The starting design is a 64-residue minibinder that lays its fourth helix across a largely helical face of a bacterial VapC family toxin, from a type II toxin-antitoxin system.

Target: MKQQNGKEYKYLLDSSAFFALFEDEAGAATVQELLAKAQKGDIIIFSSFVSYTEVFYVTYQEEGEEEAQRRVNLMKRLTIKRVDSSEELGLIAGKLKATEKISFADAWVAATAIMLDAILVHKDPEFEALEDELEMLKLPYKKS

Starting binder: RFPPKELTPTPNSRRIKREHPELFRALAARLHPEIPEEDYEANEAPAAFVLILAEILLAARARR

The two are predicted to dock like this:
């Protein structure tokens, strides 16, 4: 068995997956189960640095600064590897932003998943334009 | 390669386990079925993880 070059069940959580978790939306159980597998060491979960900013500002607007900070602190305690910016990653994100109708934040998230060859976990329809470029685990859209 | 960051109890961990033991048990049984209920005190990292999720769920319920 090759040590690092095969697929290792790498997942990247988009901001929408974090909100499914924090709001206990449809798909929250799937995110919980992935996090448990990561805590056991069975898979690797990544997150883009932009998702920390997005969780913070959206929560700030809806619940205030104390809750926003609490959610970010919980994200930092979970078994998640944060991926920060780099020039290489930023140019991948820039190409996606230039060629697809996605937000700037989503471009960074998608670029990270592409660079790491990770499965993107999301419930954001904007990512569907990228289905030919990366593998996805789509959480149920909230429609109740 | 990735010793995960050591999971530590939150200030809320003891309170949550005391006030919501059924939520803790339900999450632990689903997410860590390999750990018998009586062994959670000896398994700090799995227990801390489950308590993080319990804190998240309780906050979501409180917002409803």
């Amino acid at each position: 068995m090759k040590q690092q070059n095969g697929k290792e069940y790498k997942y990247l959580l988009d901001s929408s997956a974090f909100f499914a978790l924090f709001e206990d939306e449809a798909g929250a159980a799937t995110v919980q189960e992935l996090l448990a597998k990561a805590q056991k060491g069975d898979i690797i979960i990544f997150s883009s640095f932009v998702s920390y900013t997005e969780v913070f500002y959206v929560t700030y607007q809806e619940e205030g600064e104390e809750e926003a900070q609490r959610r970010v602190n919980l994200m930092k305690r979970l078994t998640i590897k944060r991926v920060d910016s780099s020039e290489e990653l930023g140019l991948i994100a820039g190409k996606l932003k230039a060629t697809e109708k996605i937000s700037f934040a989503d471009a960074w998230v998608a670029a990270t998943a592409i660079m790491l060859d990770a499965i993107l976990v999301h419930k954001d329809p904007e990512f569907e334009a990228l289905e030919d470029e990366l593998e996805m685990l789509k959480l149920p859209y909230k429609k109740s | 390669r990735f010793p995960p960051k050591e999971l530590t109890p939150t200030p809320n961990s003891r309170r949550i386990k005391r006030e919501h033991p059924e939520l803790f048990r339900a999450l632990a049984a689903r997410l860590h079925p390999e750990i018998p209920e009586e062994d959670y005190e000896a398994n700090e990292a799995p227990a801390a993880f489950v308590l993080i999720l319990a804190e998240i769920l309780l906050a979501a319920r409180a917002r409803r």

Nothing here rests on measurement: the structures and all effects on binding are predicted.

The binder's F49, I52 and I56 cover a hydrophobic patch that includes the target's L21, F22, L35 and L78, while its R63 reaches the target's acidic E23, E63 and E67. Binder residues 30 to 34, at the end of helix 2 and in the following loop, meet the target helix running from Q32 to K40. The N-terminal loop rests beside the target's G41 and T79. This design is the first template, the best so far, against which a mutant is judged.

Introduced into the binder, R1K/R30M/E34H gives a severely compromised predicted affinity. The mutant has no reliable pose, so we have only the old contacts to read. Binder R30 hydrogen-bonds to target Q32 and pairs with E33, and binder E34 pairs with target K40, while R1 makes no lasting contact. Giving up two salt bridges at once is a plausible cause.

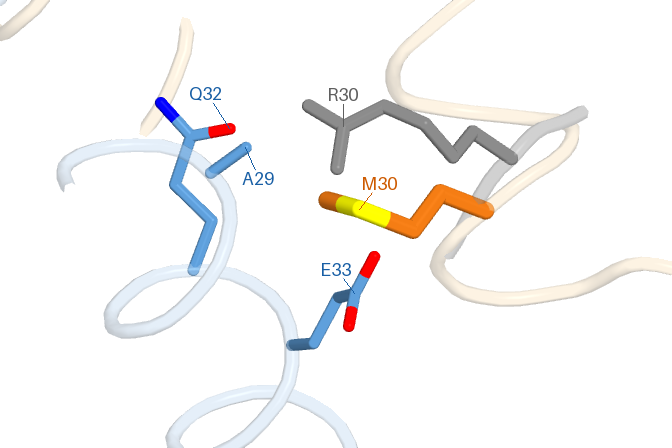
R30M beside target A29, Q32 and E33, with the old side chain gray, the new one orange and target residues blue. Here and below, any dashes link polar atoms that lie close in one sampled model; only those that persist from model to model count as bonds in the text.

Applied to the template, R1A/L7D is predicted to be neutral for binding. Position 1 stays off the target, and the binder's L7 only grazes target Q39 and R77, a touch the aspartate loses. There seems to be little at stake in either place.

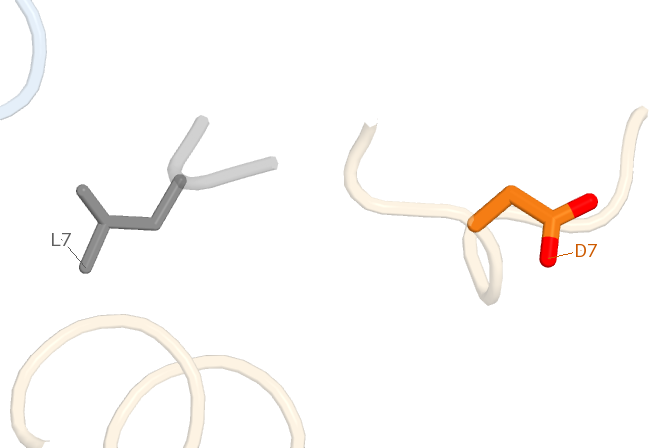
L7D, with the old binder laid onto the new pose and no target residue near enough to draw.

The R30T/E55Q mutant loses a great deal of predicted affinity, and cannot be placed with confidence. In the template, binder E55 pairs with target R70 and lies against L74. Glutamine keeps the size but drops the charge, and threonine at 30 is short and neutral, ill suited to target E33. Either change could be responsible.

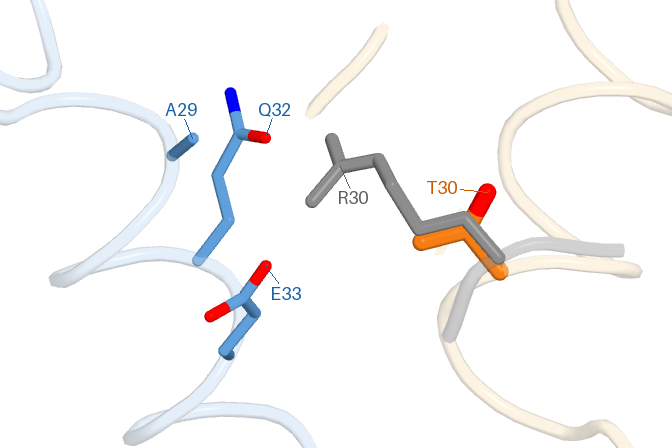
R30T near target Q32 and E33, with the mutant laid onto the template's pose.

With F49H/E55Q, predicted binding goes down sharply, again without a dependable pose. The binder's F49 sits among target L35, A36, Q39 and L78, mostly greasy surroundings that should suit a polar imidazole poorly. Because E55Q comes along again, the blame cannot be apportioned.

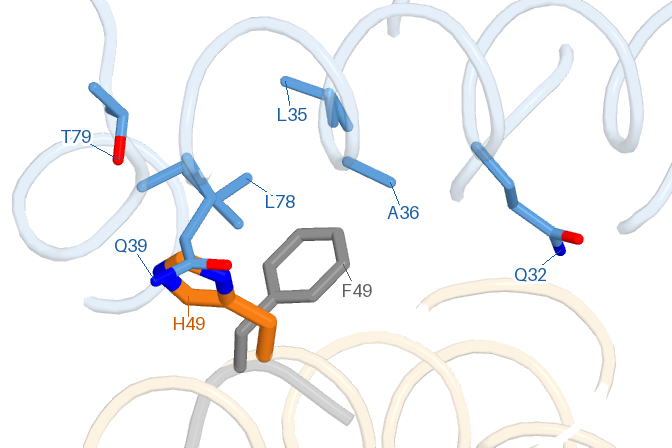
F49H among target L35, A36, Q39 and L78, with the mutant laid onto the template's pose.

Introducing P4F/H32F improves the computed affinity. Binder residue 4 moves from target T79 to Q39 and K40. At binder position 32, phenylalanine gives up the histidine's hydrogen bond to target Q39 but covers A36, Q39 and K40, whose side-chain carbons make a reasonable bed for a ring. Binder K5 also gains backbone hydrogen bonds with target Q39. Both changes pass into the new template.

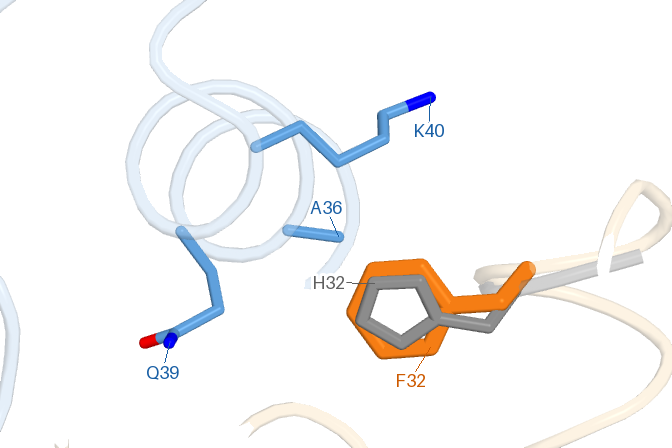
H32F against target A36, Q39 and K40.

R30I/R64H is predicted to be detrimental to binding. Isoleucine at binder position 30 loses both the hydrogen bond to target Q32 and the salt bridge with E33. At the binder's C terminus, R64 hydrogen-bonds to the backbone of target E23, which histidine merely brushes. Both sites are acidic, so probably at least one of the arginines is missed.

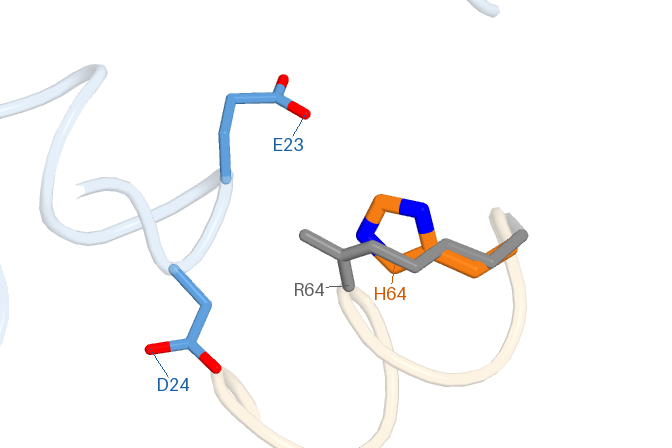
R64H beside target E23 and D24.

The L7E/F49N/I52F mutant suffers a large loss of modelled affinity. Binder N49 keeps only target Q39, leaving L35, A36 and L78, and binder E7 loses the leucine's contact with Q39. The bulkier F52 extends from target L78 to L74 and R77, but the pose shifts and binder K5 loses its backbone bonds to Q39. I suspect the small polar residue at 49, though nothing isolates it.

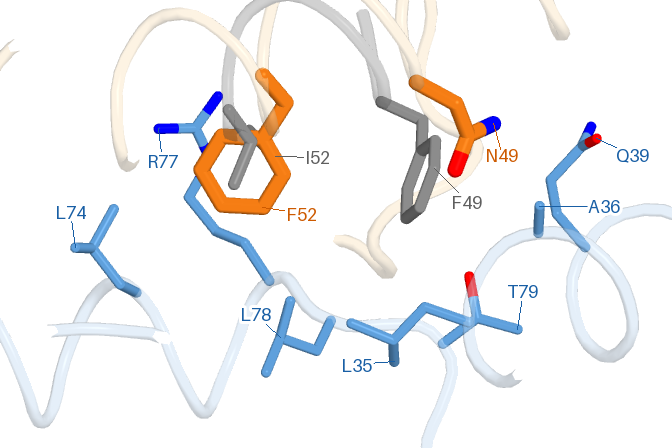
F49N and I52F facing target L35, A36, Q39, L74, R77 and L78.

For T8E/E34D, predicted binding stays put. Binder residue 8 holds target R77 through its backbone, which glutamate does just as well. The shorter D34 no longer reaches target K40, which suggests that this salt bridge is dispensable here.

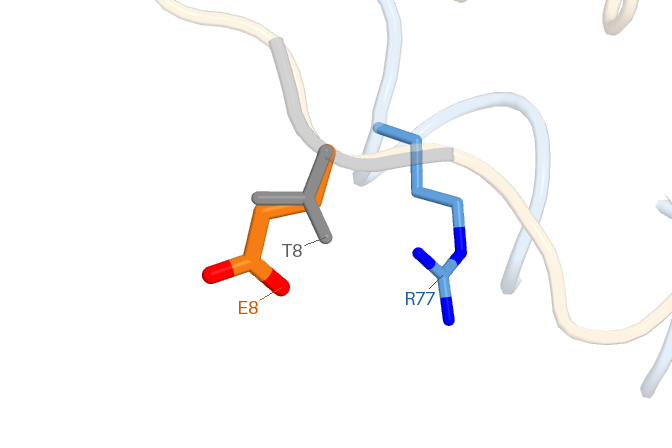
T8E next to target R77.

Introduced together, F4P/A45S/A59R gives an improved predicted affinity. Binder A59 hardly reaches target E67 and R70, whereas arginine forms a salt bridge with E67 and lies along R70, despite the like charge. The restored P4 sits on target Q39 and G41, and binder F2 now rests on T79, I80 and K81, although K5 and L7 give up some contact with Q39. Serine at 45 only skims Q39, as alanine did. The salt bridge and the resettled loop may both contribute, and all three changes enter the template.

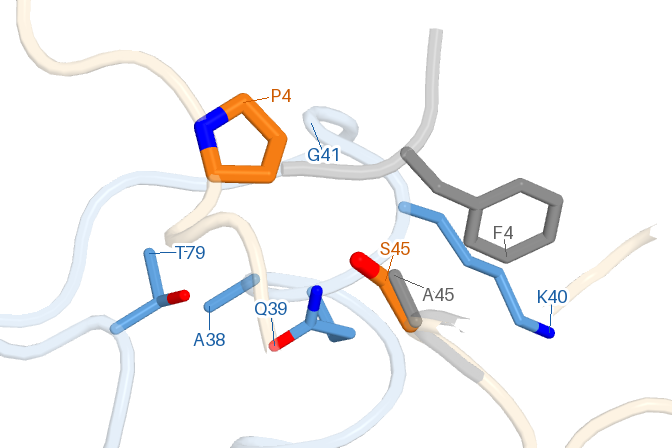
F4P and A45S near target Q39, K40, G41 and T79, with the old binder laid onto the new pose.

Applied to this template, K5R/T8E is expected to weaken binding. Binder K5 bonds through its backbone to target Q39 and T79, and hydrogen-bonds to the backbone of K76 and L78. Of these bonds, R5 keeps only the one to Q39. Binder E8 loses the backbone bond to target R77, and F2 slips from T79 and I80 toward I44. T8E was tolerated earlier, so the cost may depend on the pairing or on the loop's new seating.

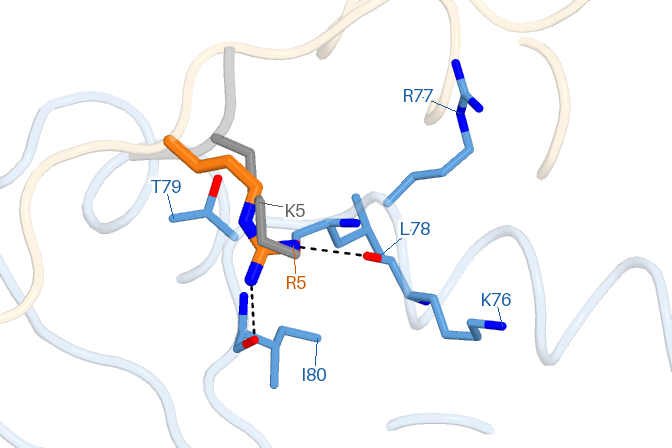
K5R alongside target residues K76 to I80.

The F2M/I52M mutant loses predicted affinity. Binder M2 still touches target T79, I80 and K81, and M52 keeps R77 and L78 while adding L74. Binder F32 loses its contact with target Q39, but otherwise the contacts do little to explain the result. Flexible methionines may fit less snugly than a ring and a branched chain.

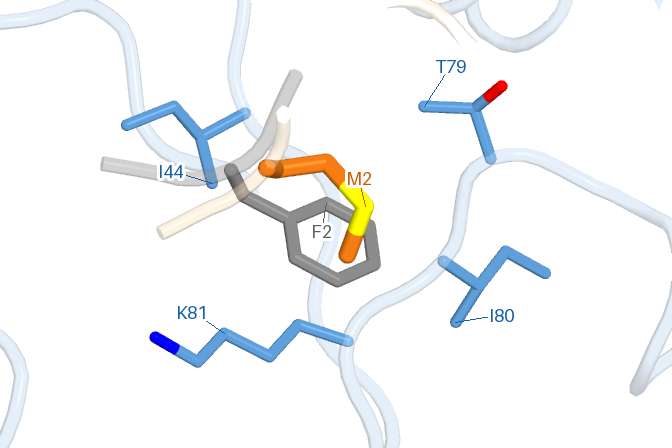
F2M beside target I44, T79, I80 and K81.

With K5R/R59A, computed binding goes down. Alanine at binder position 59 gives up the salt bridge with target E67 and the contact with R70. Binder R5 keeps most of the lysine's bonds this time, but F2 again leaves target T79 and I80. The result fits a useful role for R59, with the loop's movement as a competing explanation.

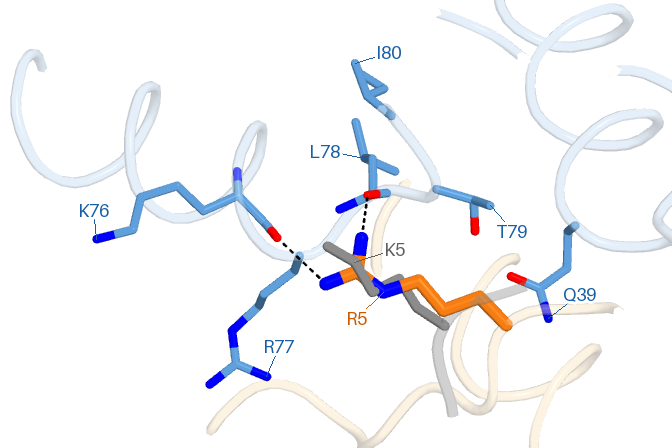
K5R with target Q39 and residues K76 to I80.

Introducing S13D/A28F improves the predicted affinity. Binder S13, in helix 1, makes no lasting contact, but aspartate there forms a salt bridge with target R77. Position 28 stays off the target as either residue, so any effect of the phenylalanine is presumably indirect. Binder I52 gains target L74, while L7 loses R77 and R64 loses a salt bridge with D24. The new charge pair is the likelier source of the gain, and both changes are carried forward.

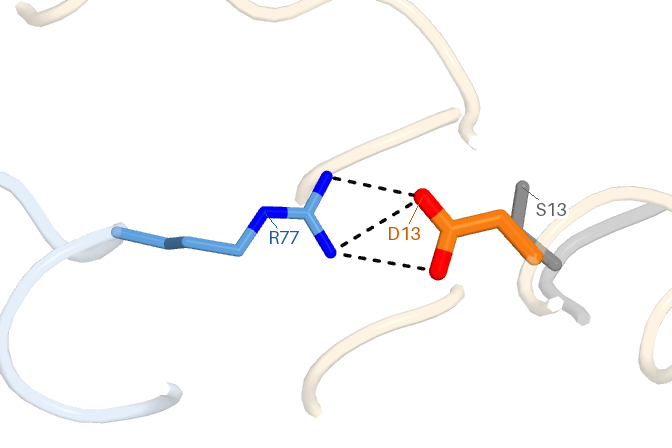
S13D and target R77.

D13Y/L57V is predicted to be strongly detrimental to binding. Tyrosine at binder position 13 abandons the salt bridge with target R77, and the shorter V57 scarcely reaches target D24, against which leucine rests. Binder K5 also loses hydrogen bonds to target Q39, L78 and T79, so the disturbance seems to spread beyond the two sites.

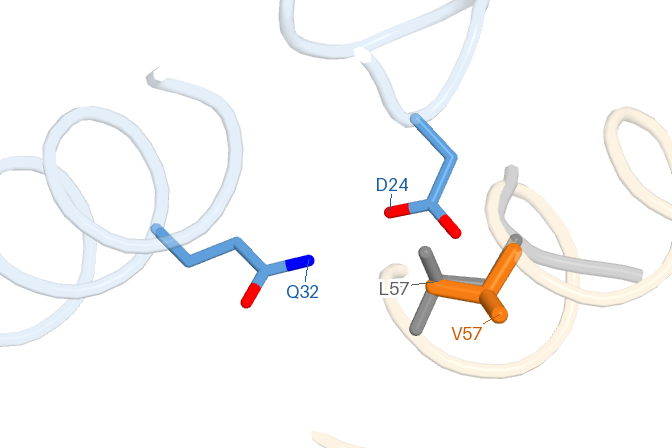
L57V near target D24 and Q32.

The K5R/K17L mutant keeps its predicted affinity. Binder R5 preserves all the lysine's hydrogen bonds, adds one to the backbone of target I80 and leans on R77, while position 17 remains away from the target. Arginine at 5 can evidently be accommodated, so its earlier showings probably reflect the accompanying changes or the template. Lysine stays.

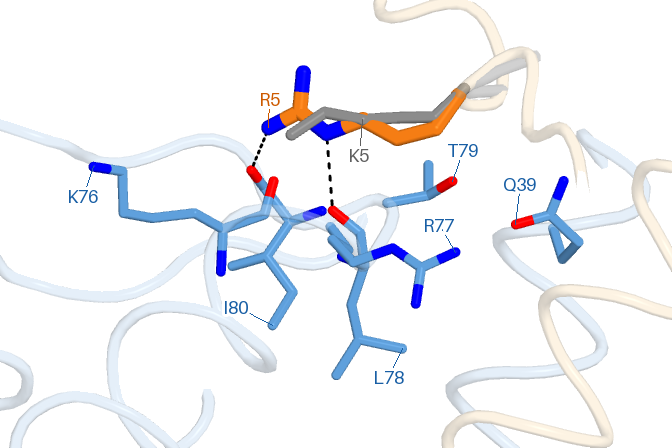
K5R with target Q39, K76, R77, L78, T79 and I80.

With L53F/E55D, modelled binding goes down. Binder L53 touches only target Q32, whereas phenylalanine also reaches L21, L35 and L78. Binder E55, which in this template lies on target L74 without pairing with R70, loses contact when shortened to aspartate, and binder F32 comes off target A36. Either the ring crowds the patch or its extra contacts fail to make up for those losses.

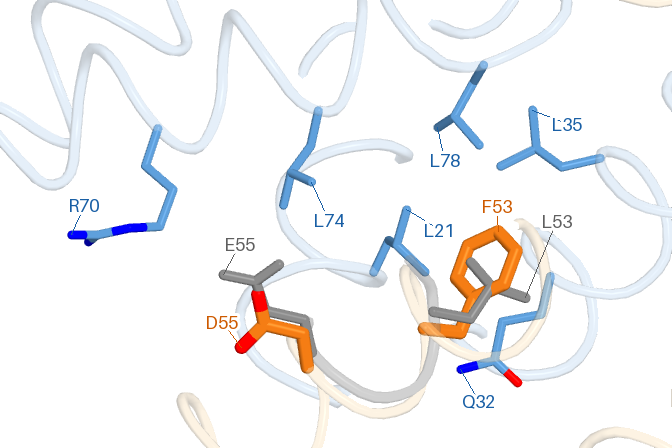
L53F and E55D facing target L21, Q32, L35, R70, L74 and L78.

Introduced into the template, T10I/D13V gives a badly compromised predicted affinity. Binder T10 only brushes target R77 and isoleucine loses even that, while V13 cannot form the salt bridge. Binder F2 also comes away from target T79, I80 and K81. Both mutants that remove D13 fare very poorly, which supports its importance, though each carries a second change.

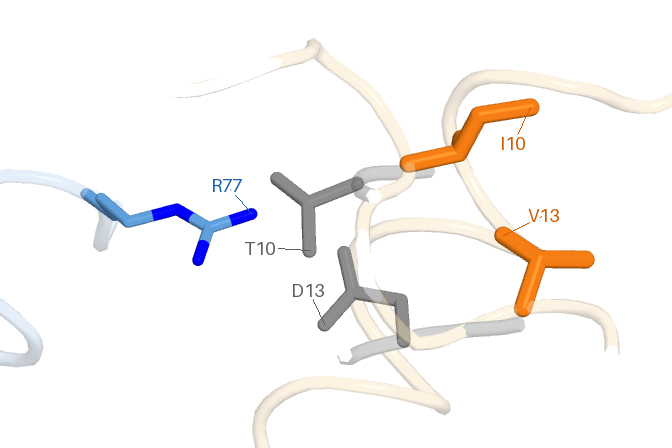
T10I and D13V near target R77.

The best design is therefore the template that took up S13D/A28F. It differs from the start by S13D/A28F/H32F/A45S/A59R, is predicted to bind far better, and has a confidently modelled interface.

Final binder: RFPPKELTPTPNDRRIKREHPELFRALFARLFPEIPEEDYEANESPAAFVLILAEILLRARARR

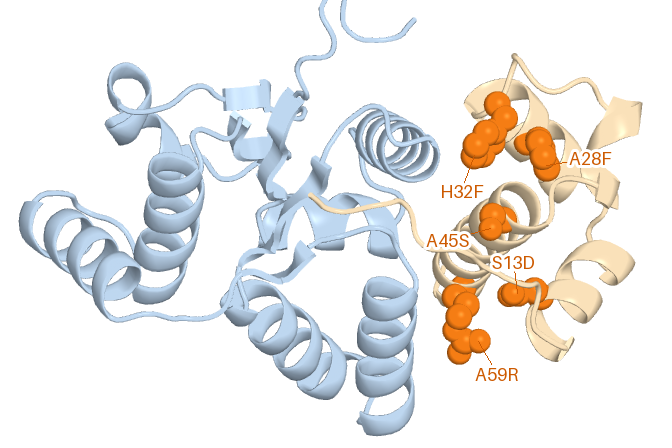
The final complex, with the target pale blue, the binder pale orange and side chains that differ from the start as orange spheres.

What the predictions favor against this target is a hydrophobic center bordered by matched charges. Binder F49, I52 and I56 cover the target's L21, F22, L35, L74 and L78, with L53 and L57 alongside, and F32 lies over target A36, Q39 and K40. Around them, the favored binder has an aspartate at 13 for target R77, an arginine at 30 for Q32 and E33, and arginines at 59 and 63 for E67, with R63 also serving E23 and E63. Glutamate remains the choice at 55, against target L74. In the N-terminal loop, F2 and a long basic residue at 5 hold the target's stretch from K76 to K81.

The predictions argue against polar residues at binder position 49, neutral replacements at 13, 30 or 59, shorter side chains at 55 or 57, and changes that unseat the N-terminal loop. More contact at 52 or 53 is no guarantee of a gain, whereas positions 1, 17 and 34 look forgiving. Since every mutant combines changes, these preferences are inferences, firmest where several mutants agree.